# Fitting an antibody to a GRAM domain-containing protein

Our starting design was an antibody Fv that sat across a largely hydrophobic patch on a GRAM domain-containing protein from an unclassified Synechococcus. Every structure here was computed, and every binding outcome was inferred from those models rather than measured.

The target: MQTKLEAGEAILRKSPANHQRGIEAVGGRLYLTQQRLIFEAHAFNVQTGATVVPLPSITALRKDWTLLFGAIPVFPNCLVVSSQAGEDNRFTLFRRTPWIEEIQKLKGMT

The starting design: VH: QVQLVQSGAEVKKPGSSVKVSCKAFGGSLSNYLVSWVRQAPGQGLEWMGRIIPIYDHANYAQKFQGRVTLIADKSTNTAYMELSSLRSEDTAVYYCAGLEIFNPKNPLDIWGQGTMVTVSS VL: DIQMTQSPSSLSASVGDRVTITCRASQGIKYALAWYQQKPEKAPKSLIYAASRLRSGVPSRFSGSGSGTDFTLTISSLQPEDFATYYCQQYLGNRSTFGGGTKVEIK

This is the structural model for those sequences.
């Protein structure tokens, strides 16, 4: 993990994932901490840093289909993370339910 | 190298049904999204629907909802399109087309040879 | 379903001409547009996907542009083998729609 964590912040969950960036799916890892979701692309420093979604900013979590070419639903394995700050973040995950449950639990504790 | 081979031409009476087959050779149908497209003589391409065989999940154009059924038989590596309540307007060449779904960087897009279906009284 | 309006329905052009074909979607489809070439008595051939991305093996004289509702296929220098009918296809989401086609005739 390249992103620096804050004092007392720990990785609670991690998984290989794809992040939908336009018509491309970018491979990397998704991390959950007490404070945020962090996606890091496999390609080191590919013009962008990590994608960070603060847990308080999350307004909705839903299951959806992964989109080929950003448009064609082909795999029923996408987690959609809606936030106050912008467009939805779409992550392809092996198992979505544990992520949803843990994020909701963390948000309910605060 | 994957190929899609369709069943032969058919002549049908109005009110009957037709079932066109589309068999994959040289690869697994489960690696593809399969679309069905028809073309009436002298007319353009018309999208009918698609199926994702690995999930047995199909979507249909509004015009064909209720009349078309898409089927994937993974055991025989064959997709089927069944169109019911045939009319003369259903006379067309019917194509199956496969789009590779596990290679998003350069997915293959392959077409069957087409199947002529003639609906006549 | 999303309607695709393609124009012109036909055109005649000479070898070497620049040819432009347009498609308009009835609602926004982002970049979810493909272009196909079909020769008589043959299955269609995919040329372009995602509005502007050339399929492998397609000559570089073909190009696509546009996003949202308005899209263009351009042939920069028409060749004898480009005599065909061209179709756009929107593929956003669960359902797809073809345009009406453009027949390109070579003088």
């Amino acid at each position: 993990m390249q992103t620096k964590l804050e004092a007392g912040e720990a990785i609670l969950r991690k998984s290989p994932a794809n992040h939908q960036r336009g018509i491309e799916a970018v491979g990397g890892r998704l991390y959950l901490t007490q404070q945020r979701l962090i996606f890091e692309a496999h390609a080191f420093n590919v013009q962008t840093g990590a994608t960070v979604v603060p847990l308080p900013s999350i307004t909705a979590l839903r299951k959806d289909w992964t989109l080929l070419f950003g448009a064609i639903p082909v795999f029923p394995n996408c987690l959609v993370v809606s936030s106050q700050a912008g467009e939805d973040n779409r992550f392809t995950l092996f198992r979505r339910t544990p992520w949803i449950e843990e994020i909701q639990k963390l948000k309910g504790m605060t | 190298q994957v190929q899609l081979v369709q069943s032969g031409a058919e002549v049908k009476k109005p009110g009957s049904s037709v079932k066109v087959s589309c068999k994959a050779f040289g690869g697994s149908l489960s690696n593809y999204l399969v679309s069905w497209v028809r073309q009436a003589p002298g007319q353009g391409l018309e999208w009918m629907g698609r199926i994702i065989p690995i999930y047995d999940h199909a979507n249909y154009a509004q015009k064909f909802q209720g009349r078309v059924t898409l089927i994937a038989d993974k055991s025989t590596n064959t997709a089927y399109m069944e169109l019911s309540s045939l009319r003369s307007e259903d006379t067309a060449v019917y194509y199956c087309a496969g789009l590779e779904i596990f290679n998003p960087k350069n997915p293959l897009d392959i077409w069957g040879q087409g199947t002529m279906v003639t609906v006549s009284s | 379903d999303i309607q695709m309006t393609q124009s012109p329905s036909s055109l005649s052009a000479s070898v070497g001409d620049r040819v432009t074909i347009t498609c308009r979607a009835s609602q926004g489809i982002k970049y979810a547009l493909a272009w196909y070439q079909q020769k008589p008595e043959k299955a269609p051939k995919s040329l372009i996907y995602a509005a502007s991305r050339l399929r492998s093996g397609v000559p570089s004289r073909f190009s696509g542009s546009g996003s949202g509702t308005d899209f263009t296929l351009t042939i920069s220098s028409l060749q004898p083998e480009d005599f065909a009918t061209y179709y756009c296809q929107q593929y956003l989401g669960n359902r797809s729609t073809f345009g009406g086609g453009t027949k390109v005739e070579i003088k």

HC and LC denote the antibody's heavy and light chains, each numbered sequentially rather than by an antibody convention. The HC loops CDR-H2 and CDR-H3 lay against target Trp65, Leu68, Phe69, Val74, Phe75 and Pro76. On the LC, CDR-L2 met target Ile23 and Glu24, framework Tyr49 rested on target Phe69, and CDR-L3 ran along target Ala71 and Ile72.

## The LC loops, around target Ala71

We begin with LC p.Arg53Lys + p.Asn94Gly. The arginine had leaned on target Ile23 and formed a salt bridge with Glu24, while the asparagine had grazed target Pro73. This mutant underperformed the starting design in silico. It could not be placed reliably on the target, so there were no new contacts to interpret, and neither change could be singled out. The starting design remained the incumbent, the best so far and the parent of the next mutant.

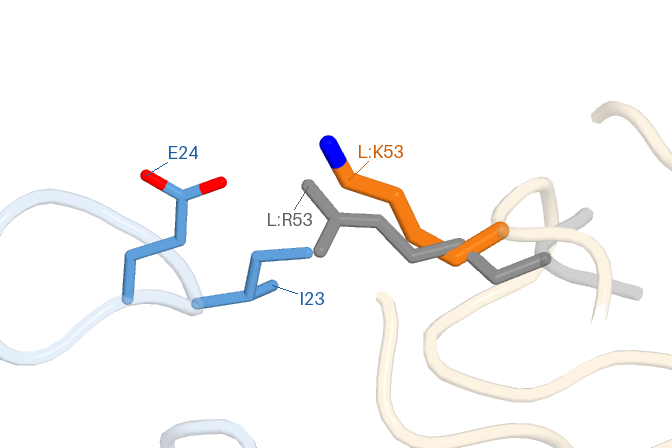
LC p.Arg53Lys is shown beside target Ile23 and Glu24, with the old side chain gray, the new one orange and target residues blue. Only one of the repeated predictions is pictured each time, with dashes for its possible hydrogen bonds; some don't hold up in repeat predictions, and the text doesn't count them.

LC p.Tyr91Leu replaced a ring that touched target Phe69, Ala71 and Ile72. Predicted binding was essentially unchanged, and the incumbent stayed. Leucine kept only the Ile72 contact, suggesting that the ring's wider reach added little.

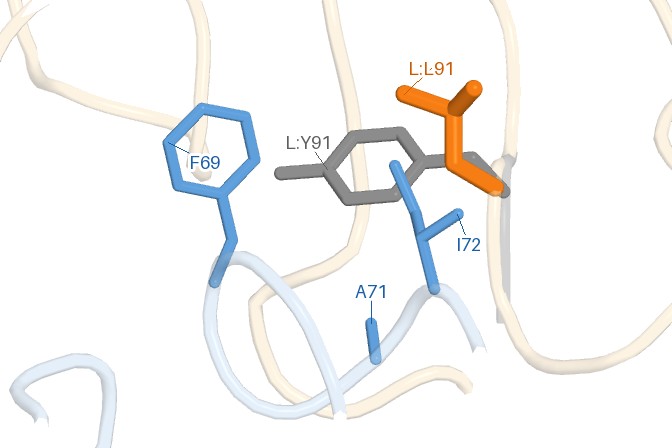
LC p.Tyr91Leu is shown with target Phe69, Ala71 and Ile72.

LC p.Tyr91Arg put a charge in place of that same ring. It was predicted to be harmless, though no improvement, and tyrosine remained. Arginine also rested on target Ile72, so its hydrocarbon stem may have served much as leucine did.

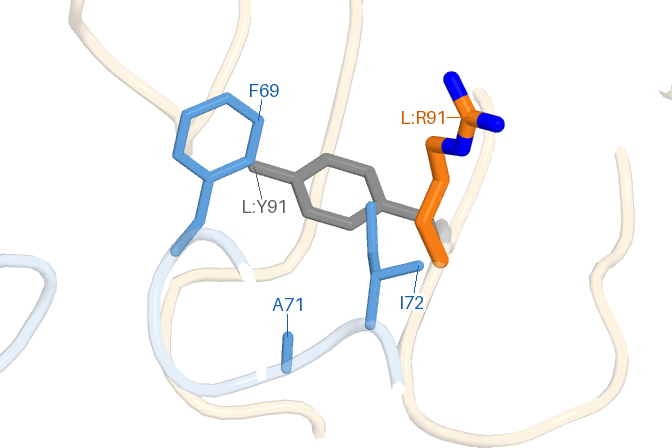
LC p.Tyr91Arg appears beside target Phe69, Ala71 and Ile72.

Two residues along, LC p.Gly93Arg altered a glycine whose backbone was hydrogen-bonded to that of target Ala71. The mutant was a better predicted binder and became the incumbent. Arginine preserved the backbone bond, lay against target Leu67 and formed a salt bridge with Asp64. Those additions apparently outweighed a nearby like charge on target Arg90 and the loss of LC Leu92's packing against Ala71.

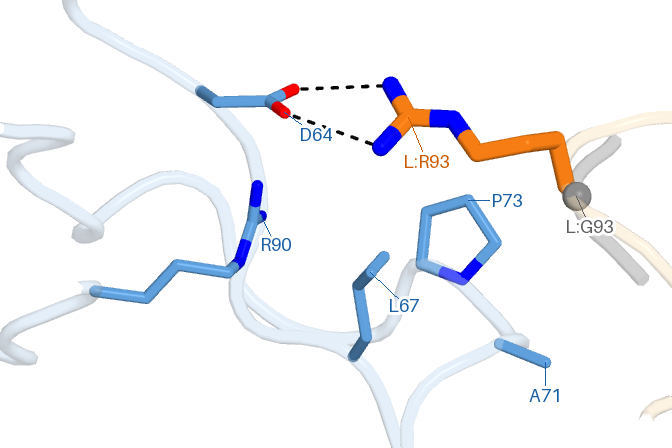
LC p.Gly93Arg is drawn among target Asp64, Leu67, Ala71, Pro73 and Arg90.

## CDR-H2 and target Trp65

HC p.Tyr55Gln removed a ring nestled against target Trp65, Phe75 and Pro76. It made little difference in silico and was not kept. Glutamine retained Phe75, which HC Ile54 now reached as well, while HC Ile101 lost target Val74. The neighbouring Ile54 may have partly made up for the missing ring.

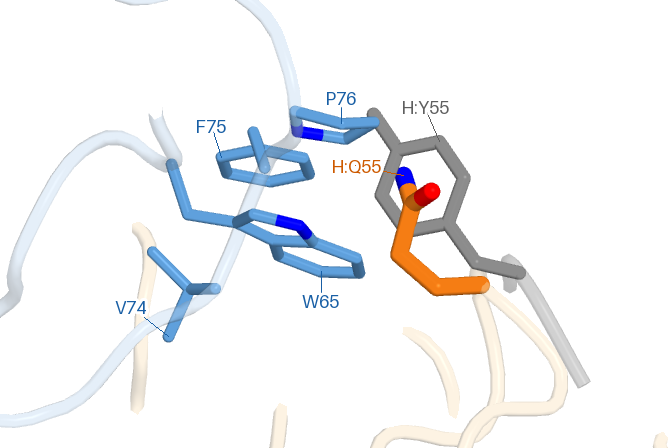
HC p.Tyr55Gln is shown with target Trp65, Val74, Phe75 and Pro76.

Next came HC p.Ile52Leu + LC p.Arg55Met. The isoleucine had sat against target Val74, and the arginine had only brushed target Phe69. Predicted binding improved, and both changes entered the incumbent. Leucine touched target Trp65 as well as Val74, methionine had no lasting target contact, and LC Tyr91 lost Phe69. A better fit from the differently branched leucine was plausible, as was a benefit from removing a charge beside a hydrophobic ring, but the pair could not be separated.

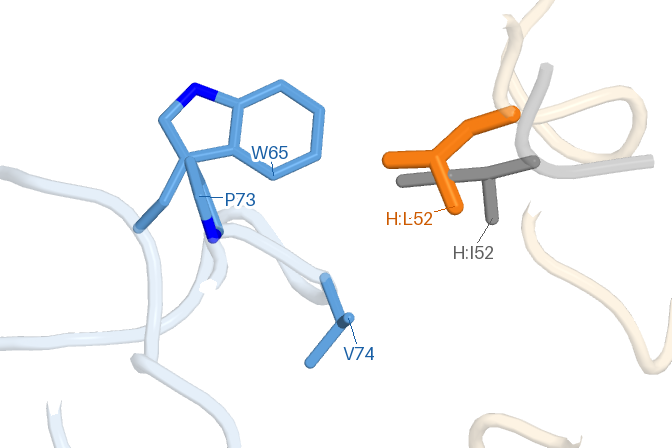
HC p.Ile52Leu appears with target Trp65, Pro73 and Val74.

HC p.Leu52Phe then enlarged the residue lying against target Trp65 and Val74. This mutant was a far poorer predicted binder, so leucine stayed. The ring touched Val74 and Phe75 but no longer Trp65, and HC Ile101 traded Val74 and Phe75 for target Leu68. The extra bulk probably disturbed packing that the two HC loops shared.

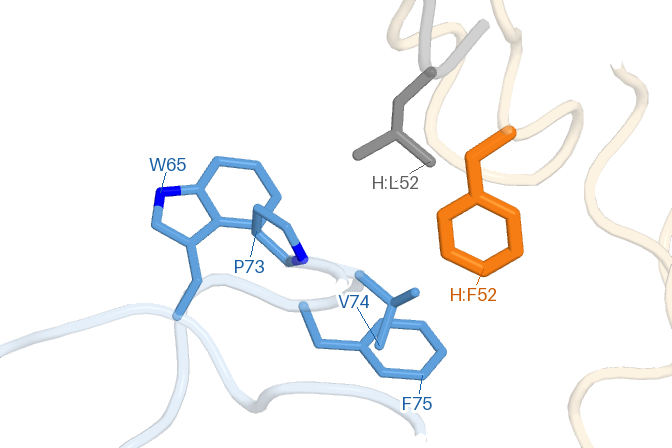
HC p.Leu52Phe is drawn beside target Trp65, Pro73, Val74 and Phe75.

## Target Glu24 and the CDR-H3 face

LC p.Arg53Phe replaced the arginine that touched target Ile23 and paired with Glu24. The predicted effect was neutral, and the incumbent held. Phenylalanine still covered Ile23 but could form no salt bridge, suggesting that the bridge was dispensable, as charge pairs exposed to water often are.

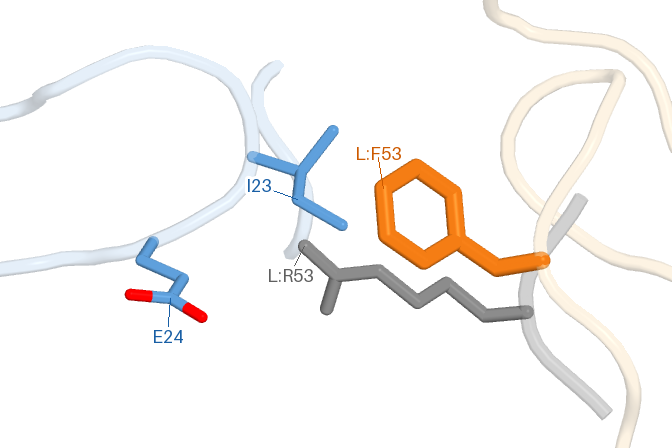
LC p.Arg53Phe is shown next to target Ile23 and Glu24.

HC p.Phe102Tyr added a hydroxyl to a ring resting on target Phe75. Predicted binding stayed about level, and the change was left behind. Tyrosine met the same partner, so the ring common to both residues seemed sufficient.

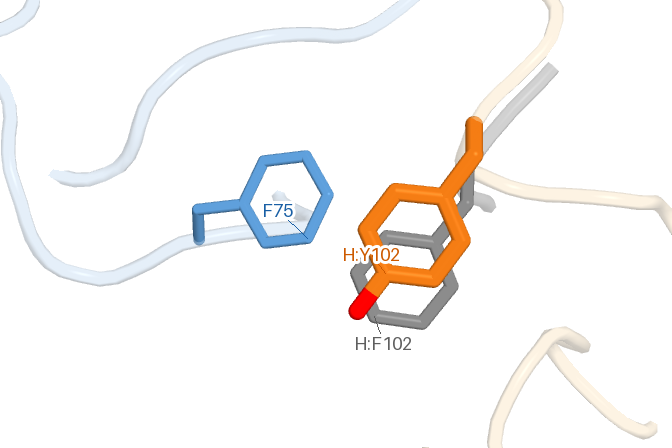
HC p.Phe102Tyr appears beside target Phe75.

HC p.Leu52Ile + p.Pro104Phe replaced the leucine on target Trp65 and Val74, together with a proline that skimmed target Leu68 and Phe69. The pair was predicted to be harmful and was dropped. Yet isoleucine kept both of leucine's partners, and phenylalanine spread across target Ala25, Thr66, Leu68 and Phe75. The contacts did not explain the decline. Losing proline's rigidity may have cost the loop something, but the reversion at HC position 52 could also have contributed.

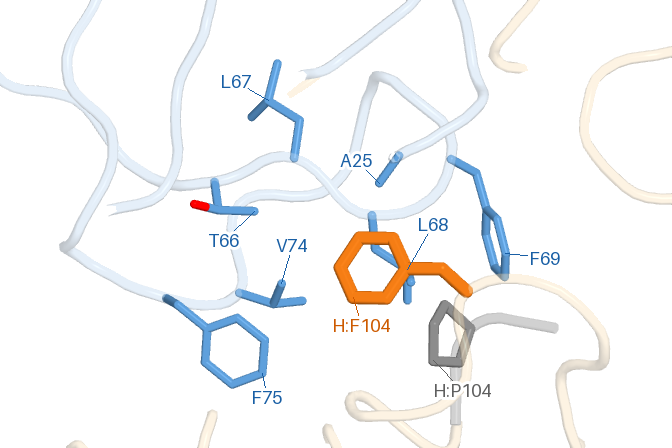
HC p.Pro104Phe is drawn among target residues including Ala25, Thr66, Leu68, Phe69 and Phe75.

HC p.Asn106Glu introduced a charge where asparagine had made no consistent contact with the target. The mutant outperformed the incumbent in silico and took its place. Glutamate merely grazed target Phe69, and HC Leu99 lost its packing against target Leu68, so direct contacts offered no explanation. An effect on loop shape or local electrostatics was possible.

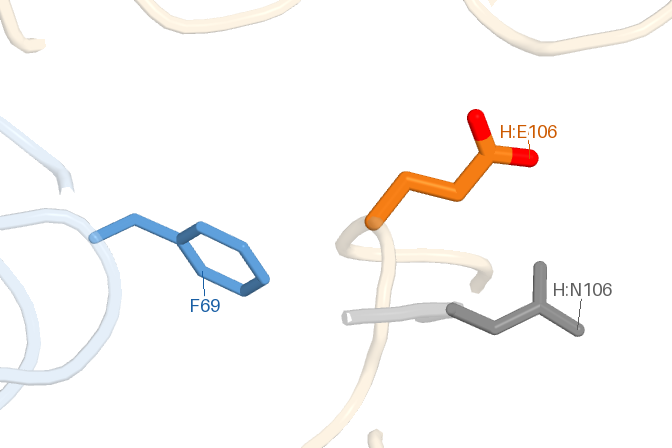
HC p.Asn106Glu is shown near target Phe69.

## Target Ile23, Phe69 and their surroundings

In CDR-L1, LC p.Tyr31Pro took away a ring that lay on target Ile23. The mutant roughly matched the incumbent in silico and did not replace it. Proline scarcely reached Ile23, which suggested that this particular contact contributed little.

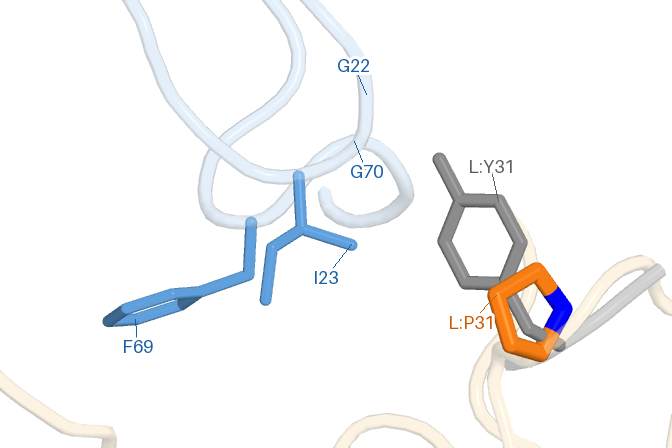
LC p.Tyr31Pro appears with target Gly22, Ile23, Phe69 and Gly70.

LC p.Leu92Met changed a leucine that, in this incumbent, again rested against target Ala71. Predicted binding hardly moved, and leucine was retained. Methionine made only a glancing contact with Ala71, so close packing here appeared optional.

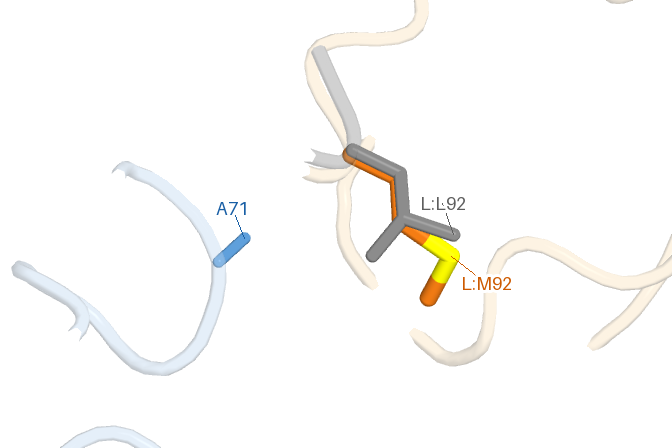
LC p.Leu92Met is drawn beside target Ala71.

HC p.Glu106Asp + LC p.Tyr49Leu altered two neighbours of target Phe69, the glutamate that brushed it and the tyrosine that pressed against it. Predicted binding was sharply reduced, and neither change was kept. Aspartate had no stable target contact, although leucine still met Phe69. HC Pro104 lost its packing with target Leu68 and Phe69, and LC Arg53 switched from target Ile23 to Phe69. The smaller side chains may have let this region rearrange, though the loss could not be assigned to either alone.

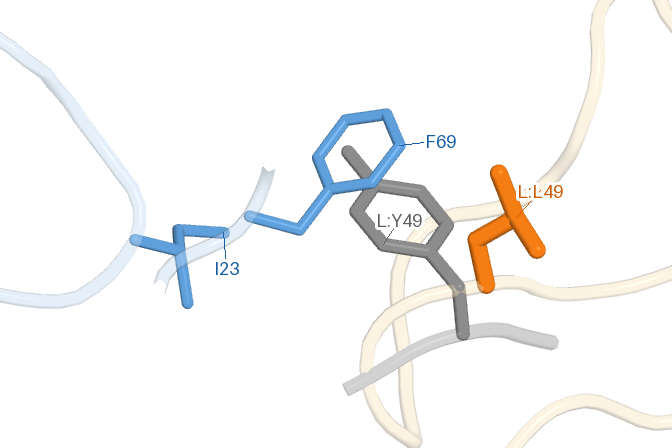
LC p.Tyr49Leu is shown with target Ile23 and Phe69.

HC p.Leu52Phe + LC p.Tyr31His replaced the leucine against target Trp65 and Val74 and the tyrosine against target Ile23. This mutant underperformed by a wide margin in silico and was set aside. Phenylalanine touched only Val74, and histidine found no steady partner. HC Tyr55 gained a hydrogen bond to the Val74 backbone but lost target Pro76, while HC His57 lost Trp65. Phenylalanine was the likelier cause, given its earlier showing alone, although histidine was not tested separately.

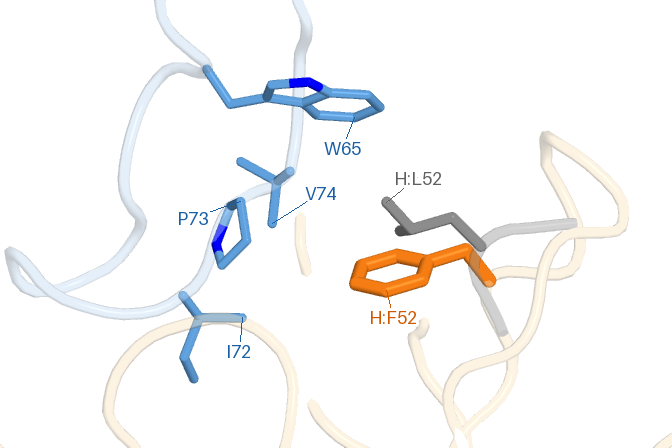
HC p.Leu52Phe appears among target Trp65, Ile72, Pro73 and Val74.

LC p.Tyr49Thr put a short polar residue in place of the framework ring on target Phe69. It was predicted to be very harmful, and tyrosine stayed. Threonine made no sustained contact with the target, and HC Leu99 regaining target Leu68 did not compensate. Phe69 probably needed a broad surface here, a reading that also fitted the earlier mutant carrying leucine at this position.

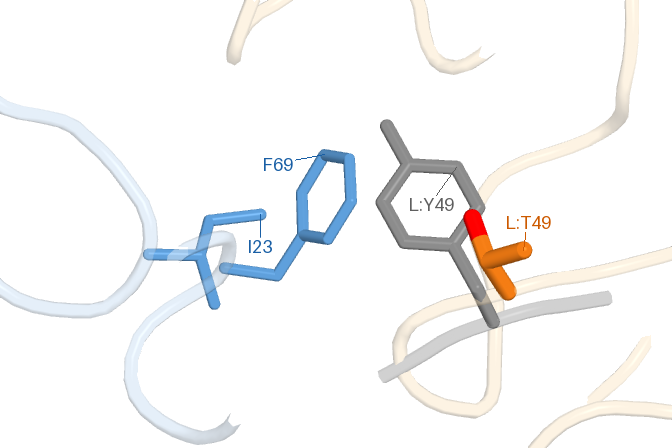
LC p.Tyr49Thr is drawn near target Ile23 and Phe69.

LC p.Tyr31Ile exchanged the ring on target Ile23 for a branched aliphatic side chain. The result was neither a better nor a poorer predicted binder, and the incumbent stood. Isoleucine maintained the Ile23 contact, while LC Arg53 lost its salt bridge to target Glu24. Once again, neither the ring nor the bridge seemed essential.

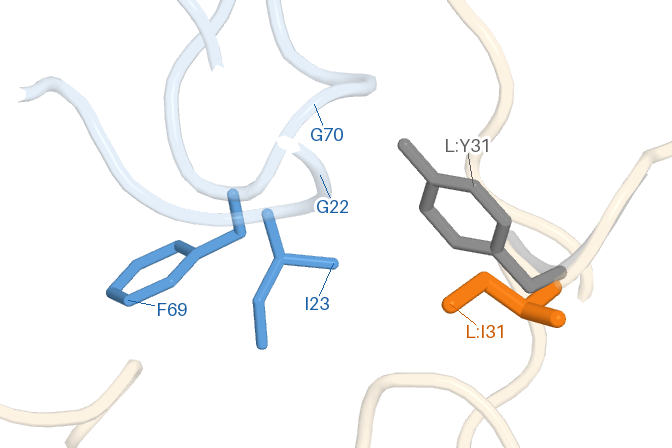
LC p.Tyr31Ile is shown with target Gly22, Ile23, Phe69 and Gly70.

## The whole interface

The best design overall carried HC p.Ile52Leu + p.Asn106Glu and LC p.Arg55Met + p.Gly93Arg. It was a far better predicted binder than the starting design. Its interface was modelled with confidence and included a hydrogen bond from HC Arg50 to the backbone of target Pro73.

The final design: VH: QVQLVQSGAEVKKPGSSVKVSCKAFGGSLSNYLVSWVRQAPGQGLEWMGRILPIYDHANYAQKFQGRVTLIADKSTNTAYMELSSLRSEDTAVYYCAGLEIFNPKEPLDIWGQGTMVTVSS VL: DIQMTQSPSSLSASVGDRVTITCRASQGIKYALAWYQQKPEKAPKSLIYAASRLMSGVPSRFSGSGSGTDFTLTISSLQPEDFATYYCQQYLRNRSTFGGGTKVEIK

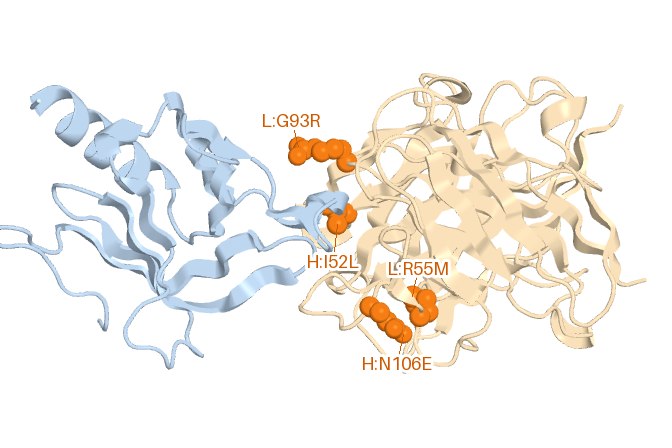
The final complex is shown with the target pale blue, the antibody pale orange and the side chains that differ from the start as orange spheres.

So what did this target want from a binder? The predictions favored a well-fitted cover for its hydrophobic stretch from Trp65 to Pro76. Target Phe69 was best served by the aromatic LC Tyr49, with HC Pro104 and Pro107 alongside. Target Trp65 and Val74 suited a medium-sized aliphatic residue at HC position 52, while HC Ile101 and a ring at HC position 102 covered Phe75.

Among charged residues, the models favored arginine at LC position 93, reaching target Asp64 and Leu67 while preserving the backbone bond to Ala71. They also preferred glutamate to asparagine at HC position 106, for reasons that remained unclear. LC positions 31, 53, 91 and 92 and HC position 55 tolerated the single changes tried, without gaining from them.

The predictions argued most strongly against phenylalanine at HC position 52 and against shrinking LC Tyr49. More tentatively, they argued against replacing HC Pro104 or LC Asn94, each changed only as part of a pair. Touching more of the target did not by itself make a better predicted binder.